Scientist: What is the target, and where does the binder sit?

Colleague: It is MntR from Akkermansiaceae, a transcriptional regulator of a metal-sensing family. The site is mostly helical, with nonpolar side chains flanked by charged ones.

Scientist: The target sequence, possibly a single domain, is: MSTPFTRLSRSAEDYLEAIGHLCRESGKAQVSDVAAMLNVKKPSVTAAVHQLAEEGLITYRRYAPIELTERGKQYADRVIQSHRILQRFLVEIAGLTPERAEIAACSMEHILTFEEIDDMGARLEQQS

The starting design, a 74-residue minibinder, is: SPAERLRRERGRARLLAATVRKIKSAIESLEAEDAALEEPDEEIKEDIRTFKAAYPIFTRLYRETRAEVRRLAQ

Co-folded model of the target and the binder:
Amino acid sequence: MSTPFTRLSRSAEDYLEAIGHLCRESGKAQVSDVAAMLNVKKPSVTAAVHQLAEEGLITYRRYAPIELTERGKQYADRVIQSHRILQRFLVEIAGLTPERAEIAACSMEHILTFEEIDDMGARLEQQS
Amino acid sequence: SPAERLRRERGRARLLAATVRKIKSAIESLEAEDAALEEPDEEIKEDIRTFKAAYPIFTRLYRETRAEVRRLAQ
Repeated sequence: MSTPFTRLSRSAEDYLEAIGHLCRESGKAQVSDVAAMLNVKKPSVTAAVHQLAEEGLITYRRYAPIELTERGKQYADRVIQSHRILQRFLVEIAGLTPERAEIAACSMEHILTFEEIDDMGARLEQQS
Repeated sequence: SPAERLRRERGRARLLAATVRKIKSAIESLEAEDAALEEPDEEIKEDIRTFKAAYPIFTRLYRETRAEVRRLAQ
């Protein structure tokens, strides 16, 4: 019963990715840290956090850090991995500079399925 | 095996075809949205530049993959 993840909205994925990075670094994500990382105001983070909680991806209580559920952690890890794969593909196969590849990966990752990006990753692994 | 490589390359070609279509559709949608805005949106303009730069790259990759499929299937 391993169901592929269906992509969330671009905004929701960006928030979940930021939360994922913060949780990897310190185990917990604070609203203020997410706001700083994404350069947005705290009310925007709070609204996004409530939506992600409704979808079962995080748990959040007022005055407490944001915590990923197991499903949320798996999704955040998929988004982070997909971004890395796409960025590497754009550099190594498509020949973009690292800086342009990062910008392009941010834009393109939200219009592609995880399967399409995984295939790019498989191509990278077959280069050896 | 050669049969496994052919299956893999055919799958890759299908995914690249879908990617190319998605990039073209994104350009068309973003250009329509940009033209409809009363005030410029730099994020939309940056996405248009990005997708227009990506389009010929992925089109080339698609054509190269299709050529490899034909070679493997001959």

Colleague: It meets the target through two helices. All structures here are computed, and each change's effect is inferred from how a prediction rates the interface, not measured.

Scientist: The first trial is E43Y+L61P, both in the binder's second helix. Glu43 has no stable partner, while Leu61 rests against target Phe89 and Ile93.

Colleague: The pair is predicted to bind much worse, with no reliable placement. Proline lacks the backbone hydrogen a helix needs, so it is the likelier culprit.

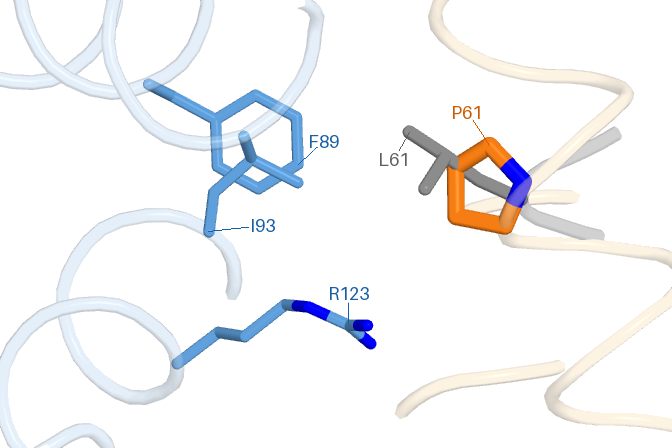
L61P on the baseline pose near target Phe89 and Ile93, with the old side chain gray, the new one orange and target residues blue. Only one of the repeated predictions is pictured each time, with dashes for its possible hydrogen bonds; the text goes by what most predictions agree on, which may be fewer bonds.

Scientist: What about F51S+F58V? Phe51 covers target Ser107, Met108 and Ile111; Phe58 meets target Phe89, Met108 and Met120.

Colleague: Predicted affinity decreases sharply, and the binding mode becomes uncertain. Replacing both rings with small side chains probably hollows out the hydrophobic center.

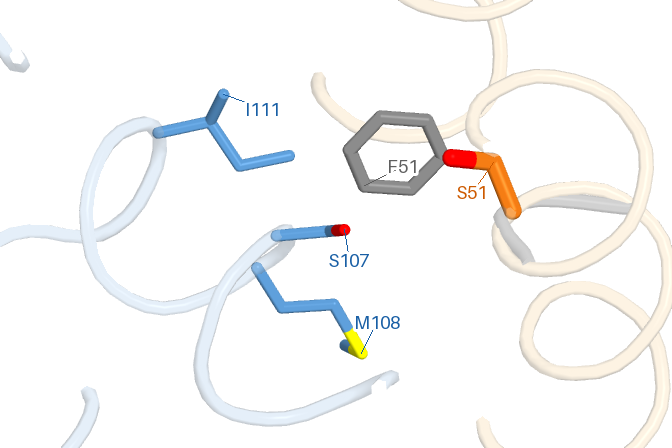
F51S on the baseline pose near target Ser107, Met108 and Ile111.

Scientist: R12S+K22T+F51M+F58K alters both rings and the first helix. There, Arg12 pairs with target Asp119 and hydrogen-bonds to Gln126, while Lys22 lies against target Ile111 and pairs with Glu116.

Colleague: This is computed to be highly unfavorable, without a dependable pose. Burying lysine's charge at 58 could be costly, though that change isn't isolated.

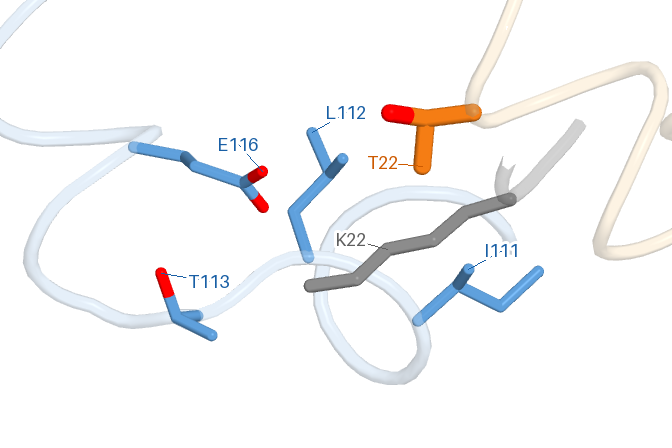
K22T beside target Ile111, Leu112 and Glu116.

Scientist: And R12E+L15H+E43K+E46A? Besides the Arg12 and Glu43 swaps, it replaces Leu15, which lies along target Glu115, Glu116 and Asp119, and Glu46, which grazes target Ile103.

Colleague: It is predicted to be strongly deleterious. No trustworthy arrangement emerges, so contacts can't identify the cause.

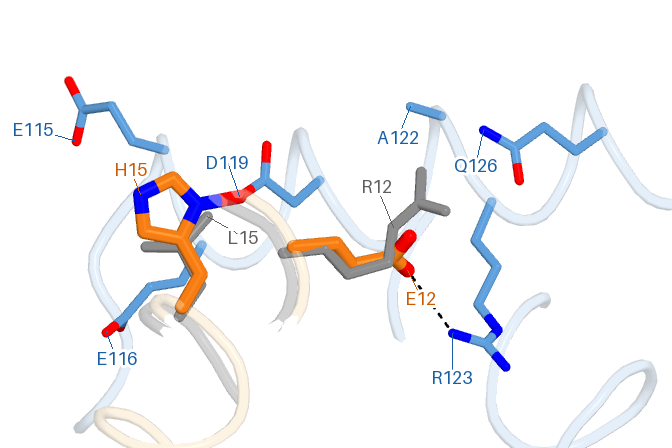
R12E+L15H near target Glu116, Asp119 and Arg123.

Scientist: Next is R8Q+A54L. Arg8 only brushes target Gln126, and Ala54 sits against target Met108.

Colleague: Predicted affinity increases greatly, making this the baseline. Leu54 reaches target Ala104 as well as Met108. Gln8 meets target Gln126 and makes a backbone hydrogen bond with Arg123. Binder Leu15 and Thr19 now touch target Met120, while binder Arg12 loses its bonds to Asp119 and Gln126. Leucine plausibly fills space that alanine leaves empty, but either change could be responsible.

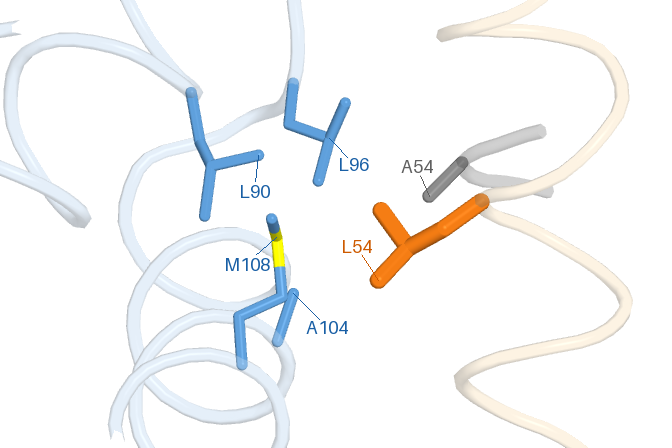
A54L among target Leu90, Ala104 and Met108.

Scientist: Consider L15I+D47N+F51H+L61F. Leu15 and Phe51 sit as described, Asp47 pairs with target Arg10 and hydrogen-bonds to Ser107, and Leu61 now touches target Ile93 and Ala94.

Colleague: That is predicted to bind far worse. The binder shifts: Ile15 misses target Met120, Asn47 keeps only the hydrogen bond, His51 makes scant contact, and Phe61 moves to target Phe89 and Arg123. New salt bridges elsewhere apparently cannot offset the losses.

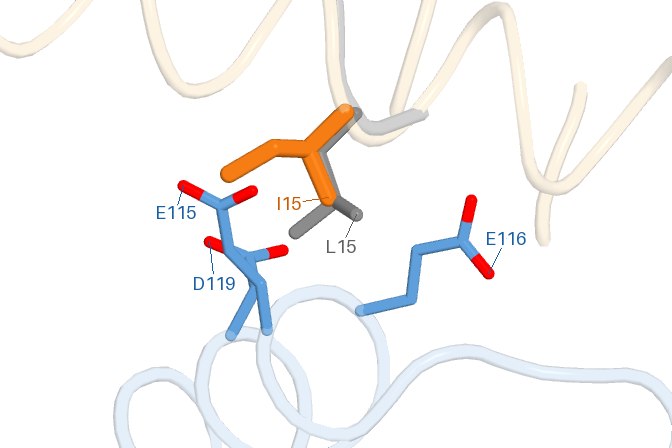
L15I beside target Glu115, Glu116 and Asp119, with the old binder overlaid on the new pose.

Scientist: Q8R+K22H+D47E+F51R? That touches Gln8 by target Arg123, Lys22 by Glu116, Asp47 by Arg10 and Phe51 over Met108.

Colleague: The set is computed to be very unfavorable, leaving the placement unresolved. Arginine at 51 would put charge on a largely nonpolar patch, which may contribute.

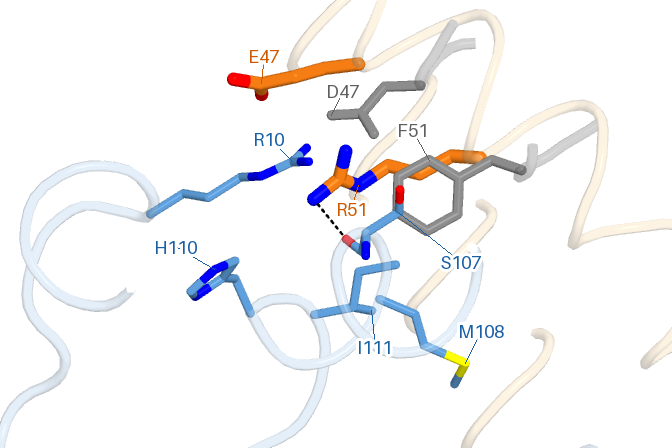
F51R+D47E near target Arg10, Ser107 and Met108.

Scientist: How about L15F+A26S+I57Y+R60F? Leu15 adjoins target Met120, Ala26 meets target Ile111, and Ile57 touches target Ala94, which Arg60 skims.

Colleague: Predicted affinity decreases steeply, with no credible complex. The added rings may crowd the interface, but that is conjecture.

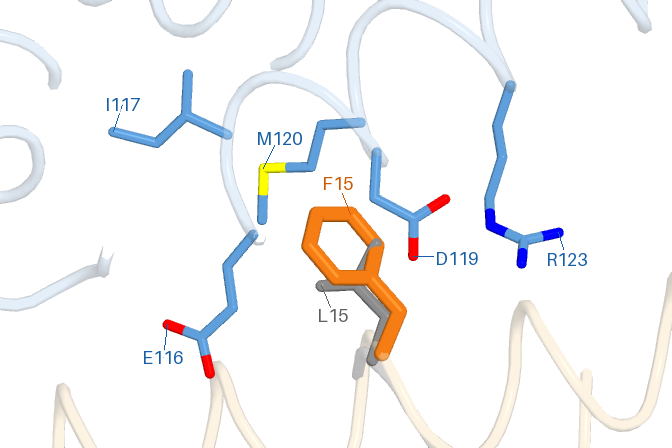
L15F on the baseline pose near target Glu116, Asp119 and Met120.

Scientist: Take G11W+R12D+L15M+R60L. Gly11 lightly touches target Arg123 and Arg12 leans on it; Leu15 and Arg60 sit as before.

Colleague: It is predicted to be neutral, so the baseline stays. Trp11 meets target Asp119, Asp12 pairs with target Arg123, and Met15 retains target Met120. Leu60 has no steady partner, and Gln8 loses its backbone bond. Gains and losses may cancel, with flexible methionine standing in for leucine.

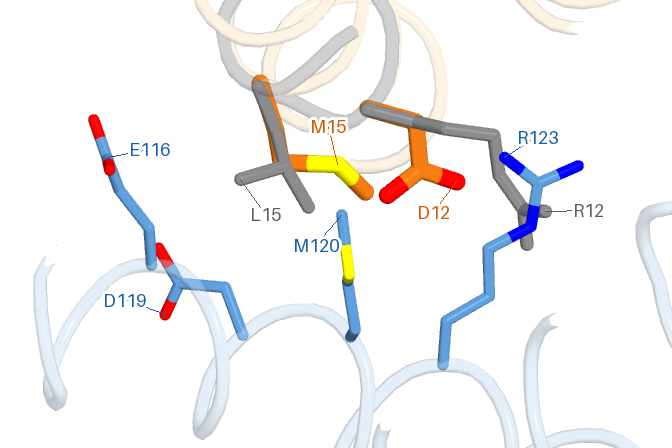
L15M+R12D beside target Asp119, Met120 and Arg123.

Scientist: What of Q8S+F51W? Gln8 contacts target Arg123 and Gln126, and Phe51 spans target Ser107, Met108 and Ile111.

Colleague: The variant is predicted to bind much worse. Ser8 loses contact. Trp51 keeps the same neighbors, but the binder moves, pulling its Leu15 and Thr19 off target Met120. The larger ring may wedge it away, although the change at 8 could also matter.

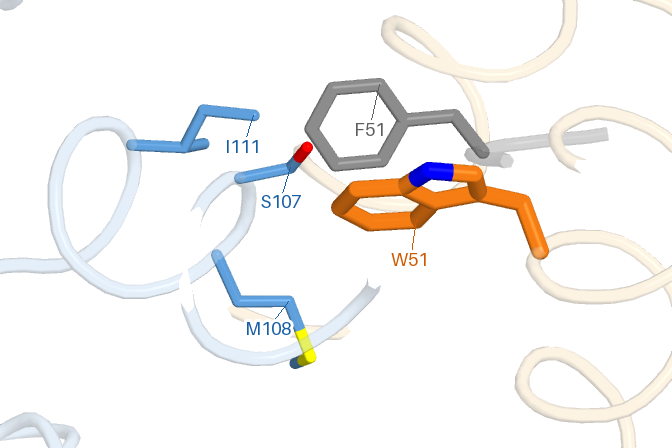
F51W against target Ser107, Met108 and Ile111.

Scientist: Then L15I+K22Y+E46T+L61M, where the old residues touch target Met120, Glu116, Ile103 and Ile93, respectively?

Colleague: Together they are predicted to be severely deleterious, and no reliable pose remains. Isoleucine branches nearer the backbone than leucine and may fit poorly at 15, but it never appears alone.

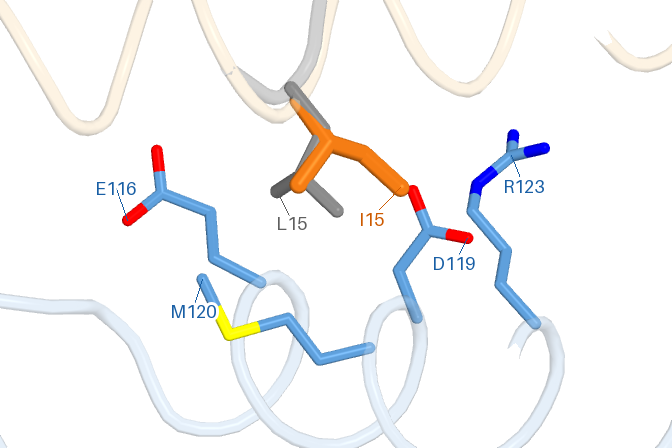
L15I on the baseline pose near target Glu116, Asp119 and Met120.

Scientist: A18K+K22W+A26I+E46I? Ala18 and Glu46 graze target Glu116 and Ile103, respectively, while Lys22 and Ala26 share target Ile111.

Colleague: Predicted affinity decreases heavily, and the docking is uncertain. Enlarging both 22 and 26 may overfill the space around that target isoleucine.

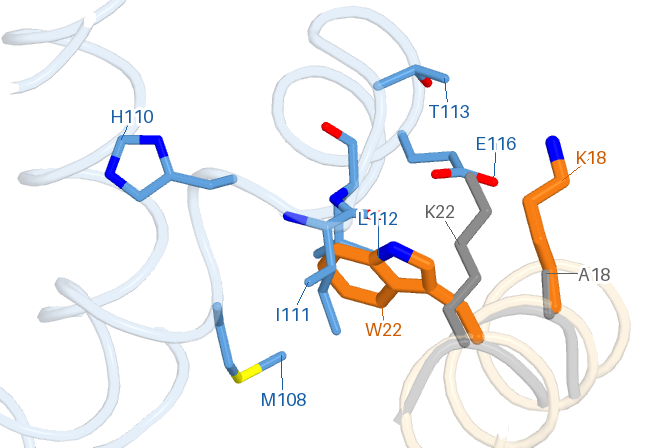
K22W+A18K on the baseline pose near target Ile111, Leu112 and Glu116.

Scientist: And L15K+F51N+I57R+L61Y? Leu15 and Phe51 touch target Met120 and Met108, respectively; Ile57 and Leu61 share target Ala94.

Colleague: This is computed to be strongly unfavorable, with no settled binding mode. Each change adds polarity or charge, probably making the face harder to bury.

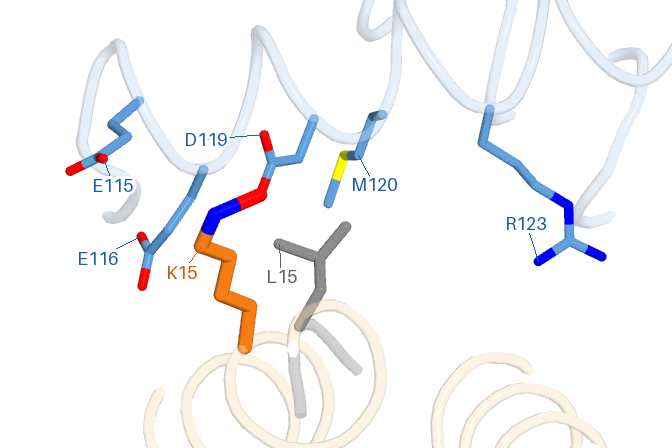
L15K near target Glu116, Asp119 and Met120.

Scientist: Now A17G+S29A+L30D+T50V. Only Thr50 has a steady partner, target Ala104.

Colleague: The changes are predicted to be neutral and aren't kept. Val50 touches target Ala104 and Ser107, while the others stay out of contact. Valine resembles threonine in shape, which likely explains the tolerance.

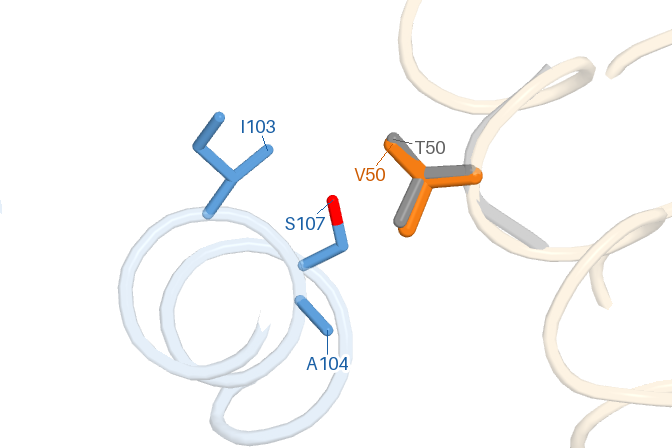
T50V beside target Ile103, Ala104 and Ser107.

Scientist: What about L15S+I23M+F51L+L61A? Ile23 skims target Ile111, and the others meet target Met120, Met108 and Ile93, respectively.

Colleague: It is predicted to bind far worse and cannot be placed reliably. Shrinking 15, 51 and 61 together presumably removes too much nonpolar surface.

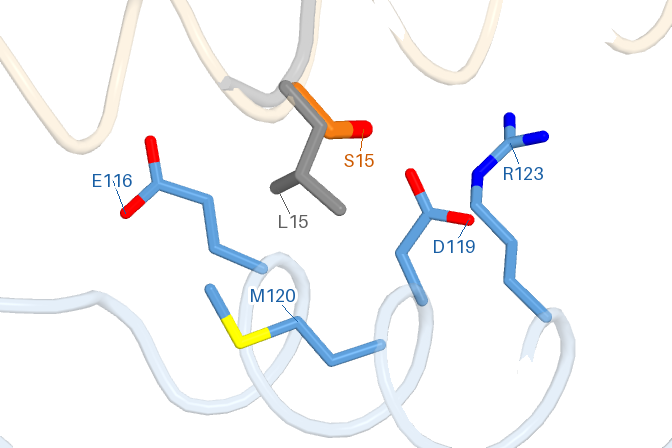
L15S on the baseline pose near target Glu116, Asp119 and Met120.

Scientist: L15Y+L16F+K22V+D47W? Leu15 adjoins target Met120 and Leu16 brushes target Phe89; Lys22 and Asp47 pair with target Glu116 and Arg10, respectively.

Colleague: Predicted affinity decreases drastically, with no convincing pose. Tryptophan cannot replace aspartate's salt bridge, and the new rings may clash, but the causes can't be separated.

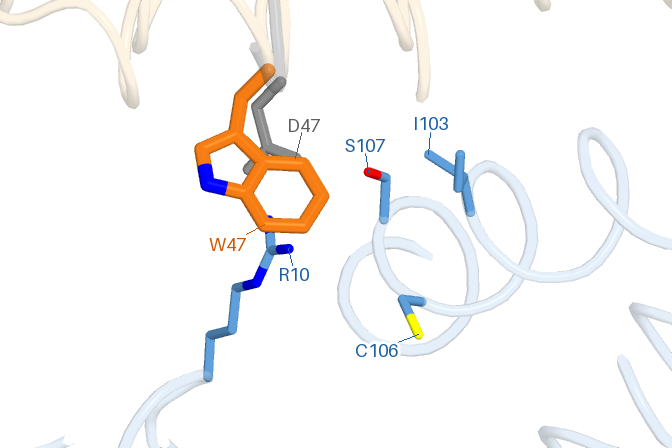
D47W on the baseline pose near target Arg10, Ile103 and Ser107.

Scientist: And R12F+K22I+E43Q+E46N? Arg12 leans on target Arg123, Lys22 meets target Ile111 and Glu116, Glu43 has no stable partner, and Glu46 grazes target Ile103.

Colleague: This is predicted to bind better and becomes the baseline. Phe12 touches target Phe89 and Arg123, Ile22 meets target Ile111 and Leu112, and Gln43 reaches target Arg10; Asn46 makes no steady contact. Binder Glu9 gains a salt bridge to target Arg123, while Gln8 loses its backbone bond. Added nonpolar contact and relief of repulsion between the arginines may outweigh the lost Glu116 pairing, though no change is isolated.

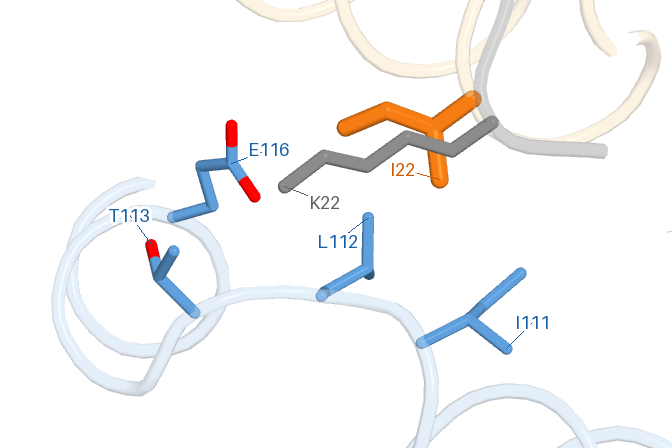
K22I beside target Ile111, Leu112 and Glu116.

Scientist: Which design is best overall?

Colleague: The one carrying R8Q+R12F+K22I+E43Q+E46N+A54L, which has a confidently modelled interface and is predicted to bind much better than the start: SPAERLRQERGFARLLAATVRIIKSAIESLEAEDAALEEPDEQIKNDIRTFKALYPIFTRLYRETRAEVRRLAQ

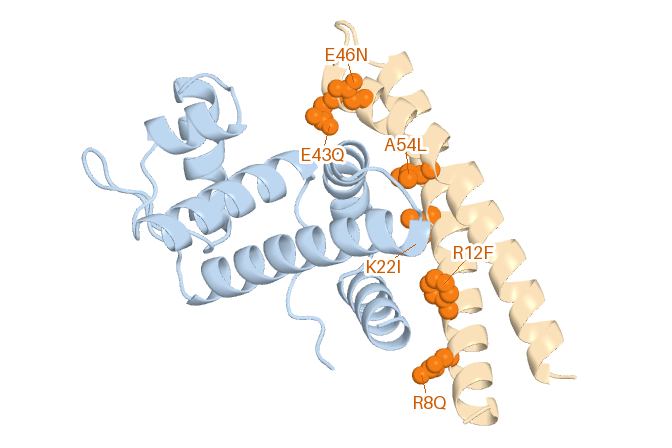
The final complex, with the target pale blue, the binder pale orange and side chains that differ from the start as orange spheres.

Scientist: So what does this target want?

Colleague: The predictions favor a hydrophobic center: binder Phe51, Leu54 and Phe58 around target Met108, with Ile57 and Leu61 by target Ala94. On the first helix, they favor leucine or methionine at 15 against target Met120, phenylalanine at 12 by target Phe89, and isoleucine at 22 by target Ile111. At the edges, binder Asp47 and Glu9 complement target Arg10 and Arg123.

Every variant replacing Phe51 or Leu61 is predicted to bind much worse, though always with other changes present. The predictions therefore argue against shrinking or charging the center, putting proline in the helix, or introducing rings at 15 and 22.